The target is fructose-2,6-bisphosphatase from Alphaproteobacteria.

Target sequence: MRLIYFSHPEVVIDPAVPVPDWSLTAPGRARLAPLVALGWPGDGVRIVASPERKAQETAAALGRPFVTDPETGEIDRSSTGYLPAAEHERQADLLFAHPQDSANGWERAVDAQARMVAALARHGAGGDLLFVGHGAVGTLLWCHVSGRPIARAEDQPRGGCVWMAEGDQGGWRPLHPWRPVEALD

Starting antibody Fv, numbered sequentially along each chain: VH: QVQLVQSGAEVKKPGSSVKVSCKASGYTFTKDAISWVRQAPGQGLEYLGYINPKLDATNYNEKFKGRVTITADKSTSTAYMELSSLRSEDTAVYYCARENDEDPDTGGIDVWGQGTMVTVSS VL: DVVMTQSPLSLPVTLGQPASISCRSSQSLVYWDGSTELNWFQQRPGQSPRRLIYKVSNRDSGVPDRFSGSGSGTDFTLKISRVEAEDVGVYYCMQDLRSPITFGQGTKLEIK

Modelled complex:
């Protein structure tokens, strides 16, 4: 069976709004239209979305039934909230470089990976599966299914990317790492 | 009016340390970061690192890690950069600059201090 | 580190004529919100750097409209539509997406 992970596209960053409540940009939404036209991810693929607004909007735009798993949200970064681009990237570097540590109150990478692995265990018995979520936790799950150490080198190049694996609860085999949705068939 | 005022010029011997101060005014010190950039005579700009005073979070250019320490005193709205084990190659003008963290549309390094000349001579 | 490459490094210009400075990054500077983290600074002789342009094309407060920025991805340009005597100095592009922050080598603009 296939395991598919899809990260949300670009979001409106608003310092006055809590991070989980940020919405997709209009250009970000537009990137979904070719997938919808193709009927992606296909009939019979079960969809599990993160509870965060941007992931809910991404899943809803695909136009297929989905369920929400509250444990599939992005790294909890409520301790810092909004950070400018360069500062956010520095924090992300620390997250991946020191997976057992909390930098500035951010959720530890190992804890976020553990909850994503538990989510995969909850949903991974029922056939082909798509997670709709986020870059950091999506990368942490990728590191798990591919047998790679947690590292920033595994992170997505931008939002709106997909990785795939195949297998079952007995073991997952990576098919491809992060690719932009525009590079899919 | 945002202003960064740096300490005066320093003349140092190789192997010593220098500590440059950067006093901020005209904004809430803990809402924005302070970056440090240097410029050797006749050369370009080189980033040293930054501090976010709200988080007491630092990040350093790996080229200088182990020799540079950046700190902030919230009570005086002052950032400090200390460079240890000085070499003649460290002769430069050292700038502090505000990294505007509040507005994602206009953010980034926007205001610079006047610069502090550090001369390292044997 | 992201390498920022400017061209030309020396730019003699006749007063009143246009000037153009190229900057290329070794990596994409697009952030996950879709914005591009490329900036331009001017350093007049004997002065601290001054921000001209942020996020590719946005003029900073008080910057004359003869300055414009453009580009995408890894290729960027600063243009001055009509060079004035006060425009003499060194111009730097800078990326602030990836740590460490990196600058181009600088372009020295002179009136010939």
């Amino acid at each position: 069976m296939r395991l598919i992970y899809f990260s949300h596209p670009e979001v409106v960053i608003d310092p006055a709004v809590p991070v989980p409540d940020w919405s997709l940009t209009a250009p970000g939404r537009a990137r979904l239209a070719p997938l919808v036209a193709l009927g992606w991810p296909g009939d019979g693929v079960r969809i599990v979305a993160s509870p965060e607004r941007k992931a809910q909007e991404t899943a809803a735009a695909l136009g297929r039934p989905f369920v929400t798993d509250p444990e599939t949200g992005e790294i909890d970064r409520s301790s810092t909230g909004y950070l400018p681009a360069a500062e956010h990237e520095r924090q992300a570097d620390l997250l991946f470089a020191h997976p057992q540590d909390s930098a500035n109150g951010w959720e530890r990478a190992v804890d976020a990976q553990a909850r994503m692995v538990a989510a995969l265990a909850r949903h991974g018995a029922g056939g082909d599966l798509l997670f709709v979520g986020h870059g950091a936790v999506g990368t942490l799950l990728w590191c798990h299914v591919s047998g790679r150490p947690i590292a920033r080198a595994e992170d997505q190049p931008r939002g709106g990317c997909v990785w795939m694996a195949e297998g079952d609860q007995g073991g997952w085999r990576p098919l491809h790492p992060w690719r932009p949705v525009e590079a899919l068939d | 009016q945002v202003q960064l005022v740096q300490s005066g010029a320093e003349v140092k011997k190789p192997g010593s340390s220098v500590k440059v101060s950067c006093k901020a005014s005209g904004y809430t010190f803990t809402k924005d970061a302070i970056s440090w950039v240097r410029q050797a005579p006749g050369q370009g700009l080189e980033y040293l690192g930054y501090i976010n005073p709200k988080l007491d979070a630092t990040n350093y250019n790996e080229k200088f890690k182990g020799r540079v320490t950046i700190t902030a005193d919230k009570s005086t709205s002052t950032a400090y950069m200390e460079l240890s084990s000085l070499r003649s190659e460290d002769t430069a003008v050292y700038y502090c600059a505000r990294e505007n963290d509040e507005d994602p549309d206009t953010g980034g390094i926007d205001v610079w201090g006047q610069g502090t000349m550090v001369t390292v001579s044997s | 580190d992201v390498v920022m490459t400017q061209s030309p490094l020396s730019l003699p210009v006749t007063l009143g004529q246009p000037a153009s400075i190229s900057c290329r990054s070794s990596q994409s500077l697009v952030y996950w919100d879709g914005s591009t983290e490329l900036n331009w600074f001017q350093q007049r002789p004997g002065q601290s750097p001054r921000r001209l342009i942020y996020k590719v094309s946005n003029r900073d407060s008080g910057v004359p409209d003869r300055f414009s920025g453009s580009g995408s991805g890894t290729d960027f340009t600063l243009k001055i539509s009509r060079v004035e005597a006060e425009d003499v100095g060194v111009y730097y592009c800078m990326q602030d997406l990836r740590s460490p922050i990196t600058f181009g080598q600088g372009t020295k603009l002179e009136i010939k």

Every structure and outcome here comes from computational prediction, with nothing measured in an experiment.

## Trial 1: Light E37Y

How does predicted affinity change with light E37Y, in CDR-L1?

Prediction: It rises, and this design becomes the current lead.

Both the glutamate and the tyrosine rest against target A85, in a helix. With the replacement, light L97 also reaches that alanine, while heavy L55 loses contact with target T80. Alanine offers no charge for glutamate to pair with, so an aromatic ring plausibly covers it better.

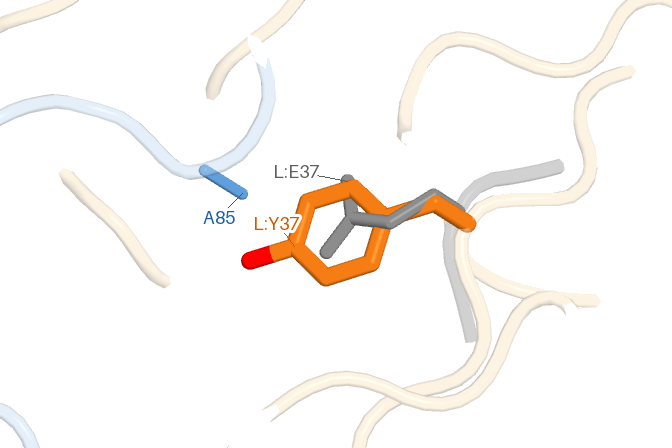
Light E37Y beside target A85, with the old side chain in gray, the new one in orange and the target in blue. Only one of the repeated predictions is pictured each time, with dashes for its possible hydrogen bonds; the text goes by what most predictions agree on, which may be fewer bonds.

## Trial 2: Heavy P104L

In your opinion, does heavy P104L, in CDR-H3, push affinity up or down?

Prediction: Down, by a large computed margin. The current lead stays.

The proline lies against target loop residues I13 and P15. With leucine, the antibody cannot be placed reliably on the target, so there are no new contacts to compare. Both residues are nonpolar, which suggests that proline's compact shape or its restraint on the backbone is what matters.

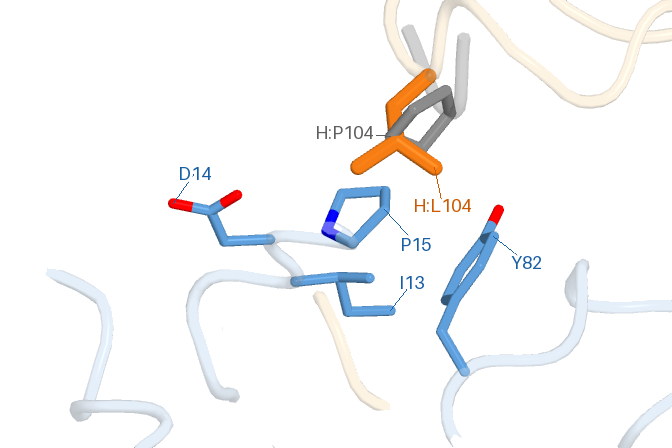
Heavy P104L with target I13, D14, P15 and Y82.

## Trial 3: Heavy E99I

Can you tell whether heavy E99I, in CDR-H3, damages the interface?

Prediction: Yes, binding is expected to suffer badly, and the glutamate is kept.

In the current lead, heavy E99 only grazes target A86 and R90, yet isoleucine leaves the modelled complex uncertain. Such faint contacts do not explain so large a loss. The acid may complement the charge of target R90 or help shape its own loop.

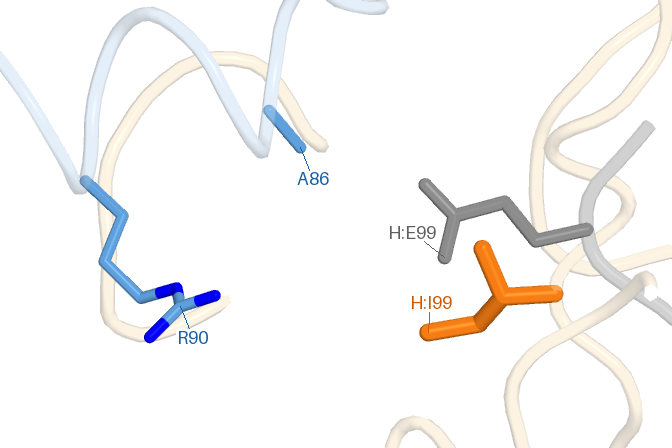
Heavy E99I with target A86 and R90.

## Trial 4: Light W32D

What happens to predicted affinity with light W32D, in CDR-L1?

Prediction: It rises sharply, and the replacement joins light Y37 in the current lead.

The tryptophan presses against target V11, W22, R77 and H88, while its backbone hydrogen-bonds to the backbone of target V11. Aspartate keeps that bond and gives up the packing. Lost contacts alone do not explain a gain, but a smaller, water-friendly side chain may let the loop settle more comfortably than a bulky ring does.

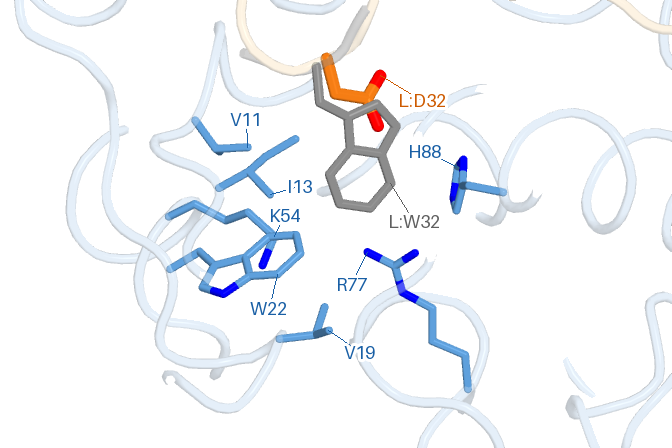
Light W32D with nearby target residues, including V11, W22, R77 and H88.

## Trial 5: Heavy A57F

Which way would you expect heavy A57F, in CDR-H2, to move affinity?

Prediction: Neither way, it seems. Computed affinity is about the same, and the alanine stays.

Alanine just brushes target N104, whereas phenylalanine settles against target Q91 and N104. Meanwhile, heavy Y50 loses its hydrogen bond to target R90. The added packing and the lost bond may offset each other.

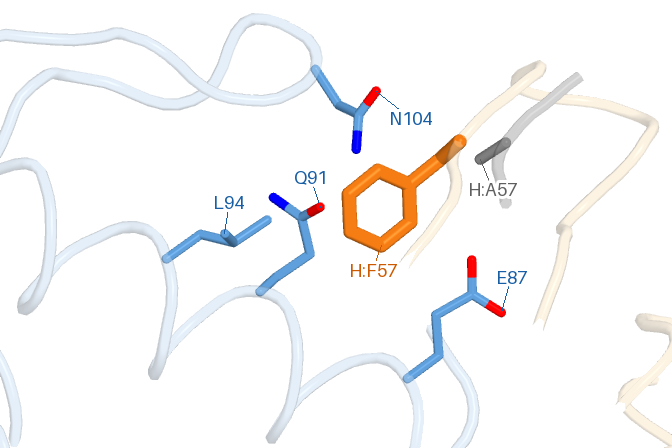
Heavy A57F with target E87, Q91, L94 and N104.

## Trial 6: Heavy D101N and light I101F

Do heavy D101N, in CDR-H3, and light I101F, in CDR-L3, together harm the interface?

Prediction: No, modelled binding benefits, and both enter the current lead.

The heavy-chain aspartate touches target P84 but sits near another negative charge, target E87. Asparagine preserves the contact without that charge. On the light chain, isoleucine has no consistent target contact, while phenylalanine reaches target A86. Reduced repulsion and added packing are both plausible causes, and this trial cannot separate them.

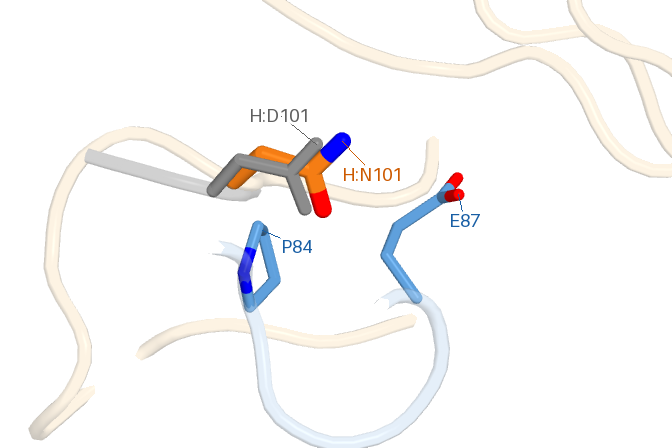
Heavy D101N with target P84 and E87.

## Trial 7: Heavy A57F

How does predicted affinity respond when heavy A57F, in CDR-H2, is made on this updated lead?

Prediction: It holds roughly steady, and the replacement is not kept.

Here the alanine has no lasting contact, and phenylalanine meets target N104. Heavy N101 gains a backbone hydrogen bond to target Y82, but heavy Y50 loses its bond to target E87, and light D32 comes near the like charge of target E89. Again, the ring appears to trade some interactions for others.

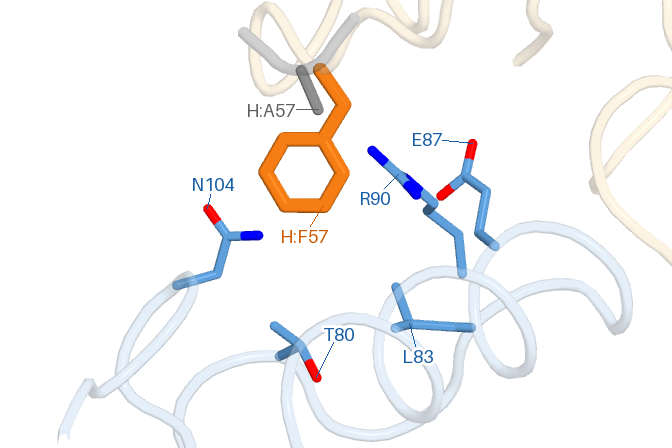
Heavy A57F with target T80, L83, E87, R90 and N104.

## Trial 8: Light Y31R

Would you say light Y31R, in CDR-L1, sends affinity up or down?

Prediction: Modelled affinity goes far down, so the tyrosine stays.

Light Y31 spans target I13 in a loop and target A85, H88 and E89 in a helix, also hydrogen-bonding to that histidine. Arginine yields no dependable arrangement of the complex. Although it could in principle pair with target E89, its flexible chain probably cannot stand in for a flat ring tipped with a hydroxyl.

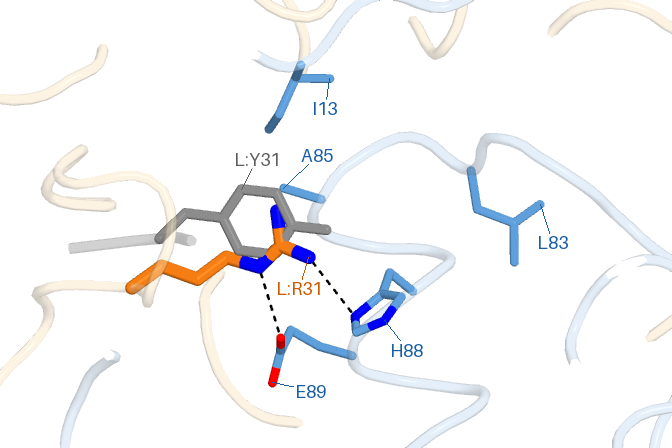
Light Y31R with target I13, L83, A85, H88 and E89.

## Trial 9: Light G34L

Would light G34L, in CDR-L1, damage the interface?

Prediction: Yes, computed binding suffers greatly. The current lead keeps its glycine.

Glycine scarcely meets target E10, while leucine lies against target E10 and P27. The extra contact does not account for the decline. Leucine may keep water from the target's acid, or the antibody loop may need a backbone bend that glycine adopts more easily.

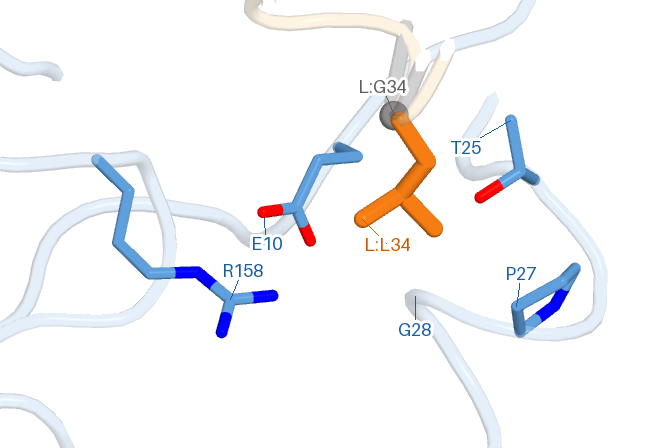
Light G34L with target E10, T25, P27, G28 and R158.

## Trial 10: Light D33K

What change in predicted affinity follows from light D33K, in CDR-L1?

Prediction: It falls steeply, and the replacement is dropped.

The aspartate rests on target I13, and with lysine the antibody's position becomes uncertain. The aspartate has no salt bridge to the target to lose, so the contacts leave the cause open. Either the greater length or the reversed charge could unsettle the loop.

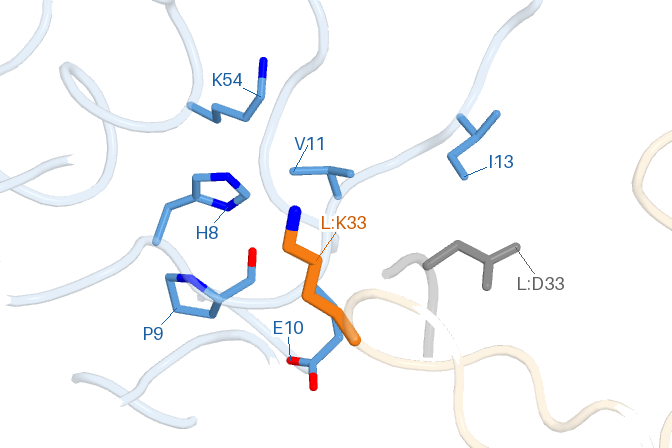
Light D33K, laid onto the earlier design's pose, with target H8, P9, E10, V11, I13 and K54.

## Trial 11: Light Y31N and light D33N

In your view, do light Y31N and light D33N, both in CDR-L1, raise or lower affinity?

Prediction: They lower computed affinity by a wide margin, and neither is kept.

No trustworthy complex emerges. Asparagine is probably too small to reproduce the tyrosine's reach across target I13, A85, H88 and E89. At light position 33, beside target I13, it preserves size but removes charge. The light Y31R result makes the missing ring a reasonable suspect, though either replacement could contribute.

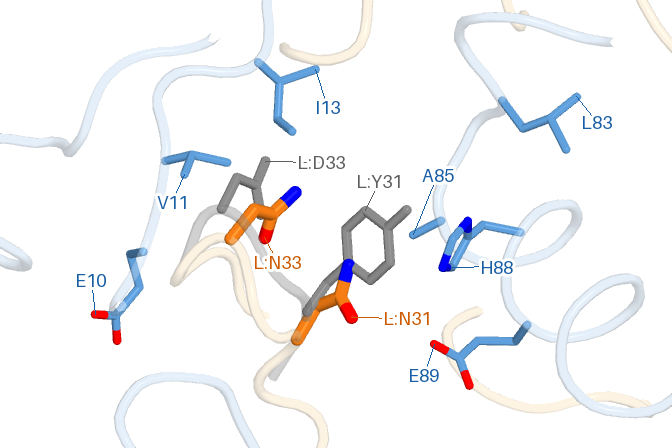
Light Y31N and D33N with nearby target residues, including I13, A85, H88 and E89.

## Trial 12: Heavy N52F

Can you judge whether heavy N52F, in CDR-H2, hurts the interface?

Prediction: Yes, binding is expected to be far weaker. The asparagine remains.

Heavy N52 hydrogen-bonds to target E87 on the helix. Phenylalanine leans on target P84 and E87, but its side chain cannot make that bond. Covering a charged group while removing its polar partner likely costs more than the packing returns.

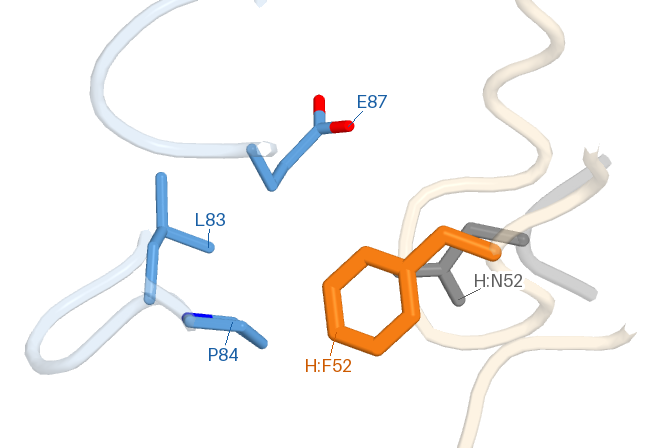
Heavy N52F with target L83, P84 and E87.

## Trial 13: Heavy N101T and light L29V

How would you describe predicted affinity after heavy N101T, in CDR-H3, and light L29V, in CDR-L1?

Prediction: It is about the same, so the current lead stands.

Threonine contacts target P84 as asparagine does, and neither residue at light position 29 steadily engages the target. Elsewhere, light D32 comes near the like-charged target E89. Heavy position 101 seems to accept another small, neutral, polar residue, although the paired replacements could mask each other's effects.

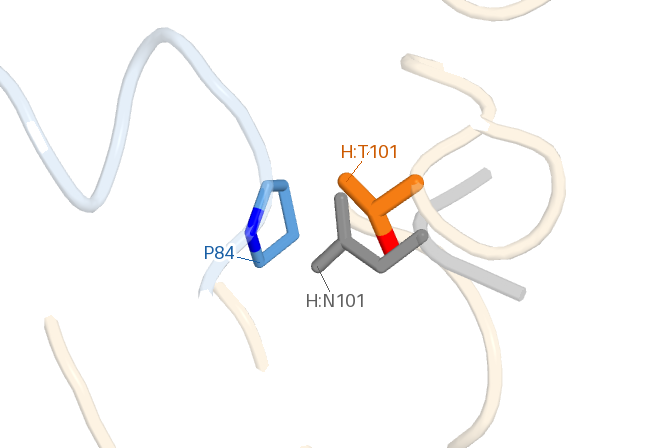
Heavy N101T with target P84.

## Trial 14: Light D32E

Do you think light D32E, in CDR-L1, moves affinity up or down?

Prediction: In neither direction, as modelled. The aspartate is retained.

Both acids make the backbone hydrogen bond with target V11. The longer glutamate approaches the negative charge of target E89 without an evident penalty. This fits a position that holds the target mainly through its backbone.

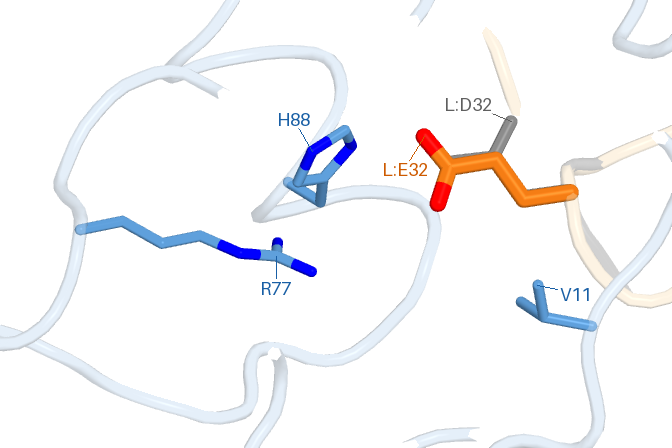
Light D32E with target V11, R77 and H88.

## What this target wants

The best design overall comes from trial 6 and carries light W32D, E37Y and I101F with heavy D101N. Its predicted binding is far better than that of the starting antibody, and its interface is modelled with confidence.

Final design: VH: QVQLVQSGAEVKKPGSSVKVSCKASGYTFTKDAISWVRQAPGQGLEYLGYINPKLDATNYNEKFKGRVTITADKSTSTAYMELSSLRSEDTAVYYCARENNEDPDTGGIDVWGQGTMVTVSS VL: DVVMTQSPLSLPVTLGQPASISCRSSQSLVYDDGSTYLNWFQQRPGQSPRRLIYKVSNRDSGVPDRFSGSGSGTDFTLKISRVEAEDVGVYYCMQDLRSPFTFGQGTKLEIK

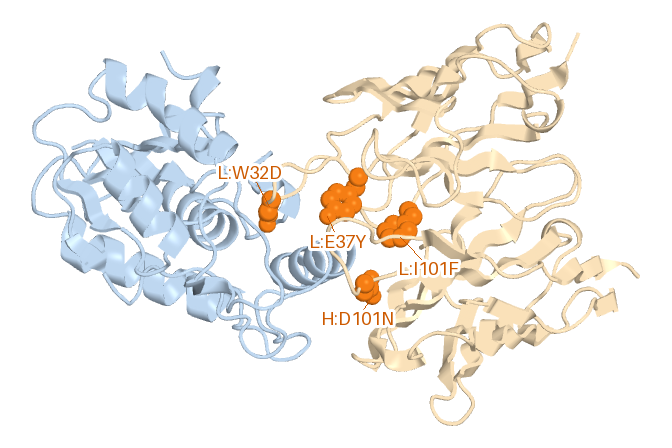
The whole final complex, with the target in pale blue, the binder in pale orange and the side chains that differ from the start as orange spheres.

The predictions favor aromatic and nonpolar side chains over the target helix's alanines: light Y37 and L97 on target A85, and light F101 on target A86. They also favor tyrosine at light position 31, linking that helix to target I13.

The helix's acids take polar or oppositely charged partners in the model. Heavy Y50 and N52 hydrogen-bond to target E87, and light R98 forms a salt bridge with target E89. Heavy Y50 and N59 also lie against target R90. A small neutral residue appears suitable at heavy position 101, though this, like light F101, is tested only in combination.

Along the target loop, the predictions favor heavy P104 against target P15, light D33 against target I13, and aspartate or glutamate over tryptophan at light position 32, whose backbone bonds to target V11. They argue against bulky nonpolar replacements for heavy N52, E99 and P104 or light G34, and against long, positively charged ones for light Y31 and D33. Phenylalanine at heavy position 57 adds contact without improving predicted binding.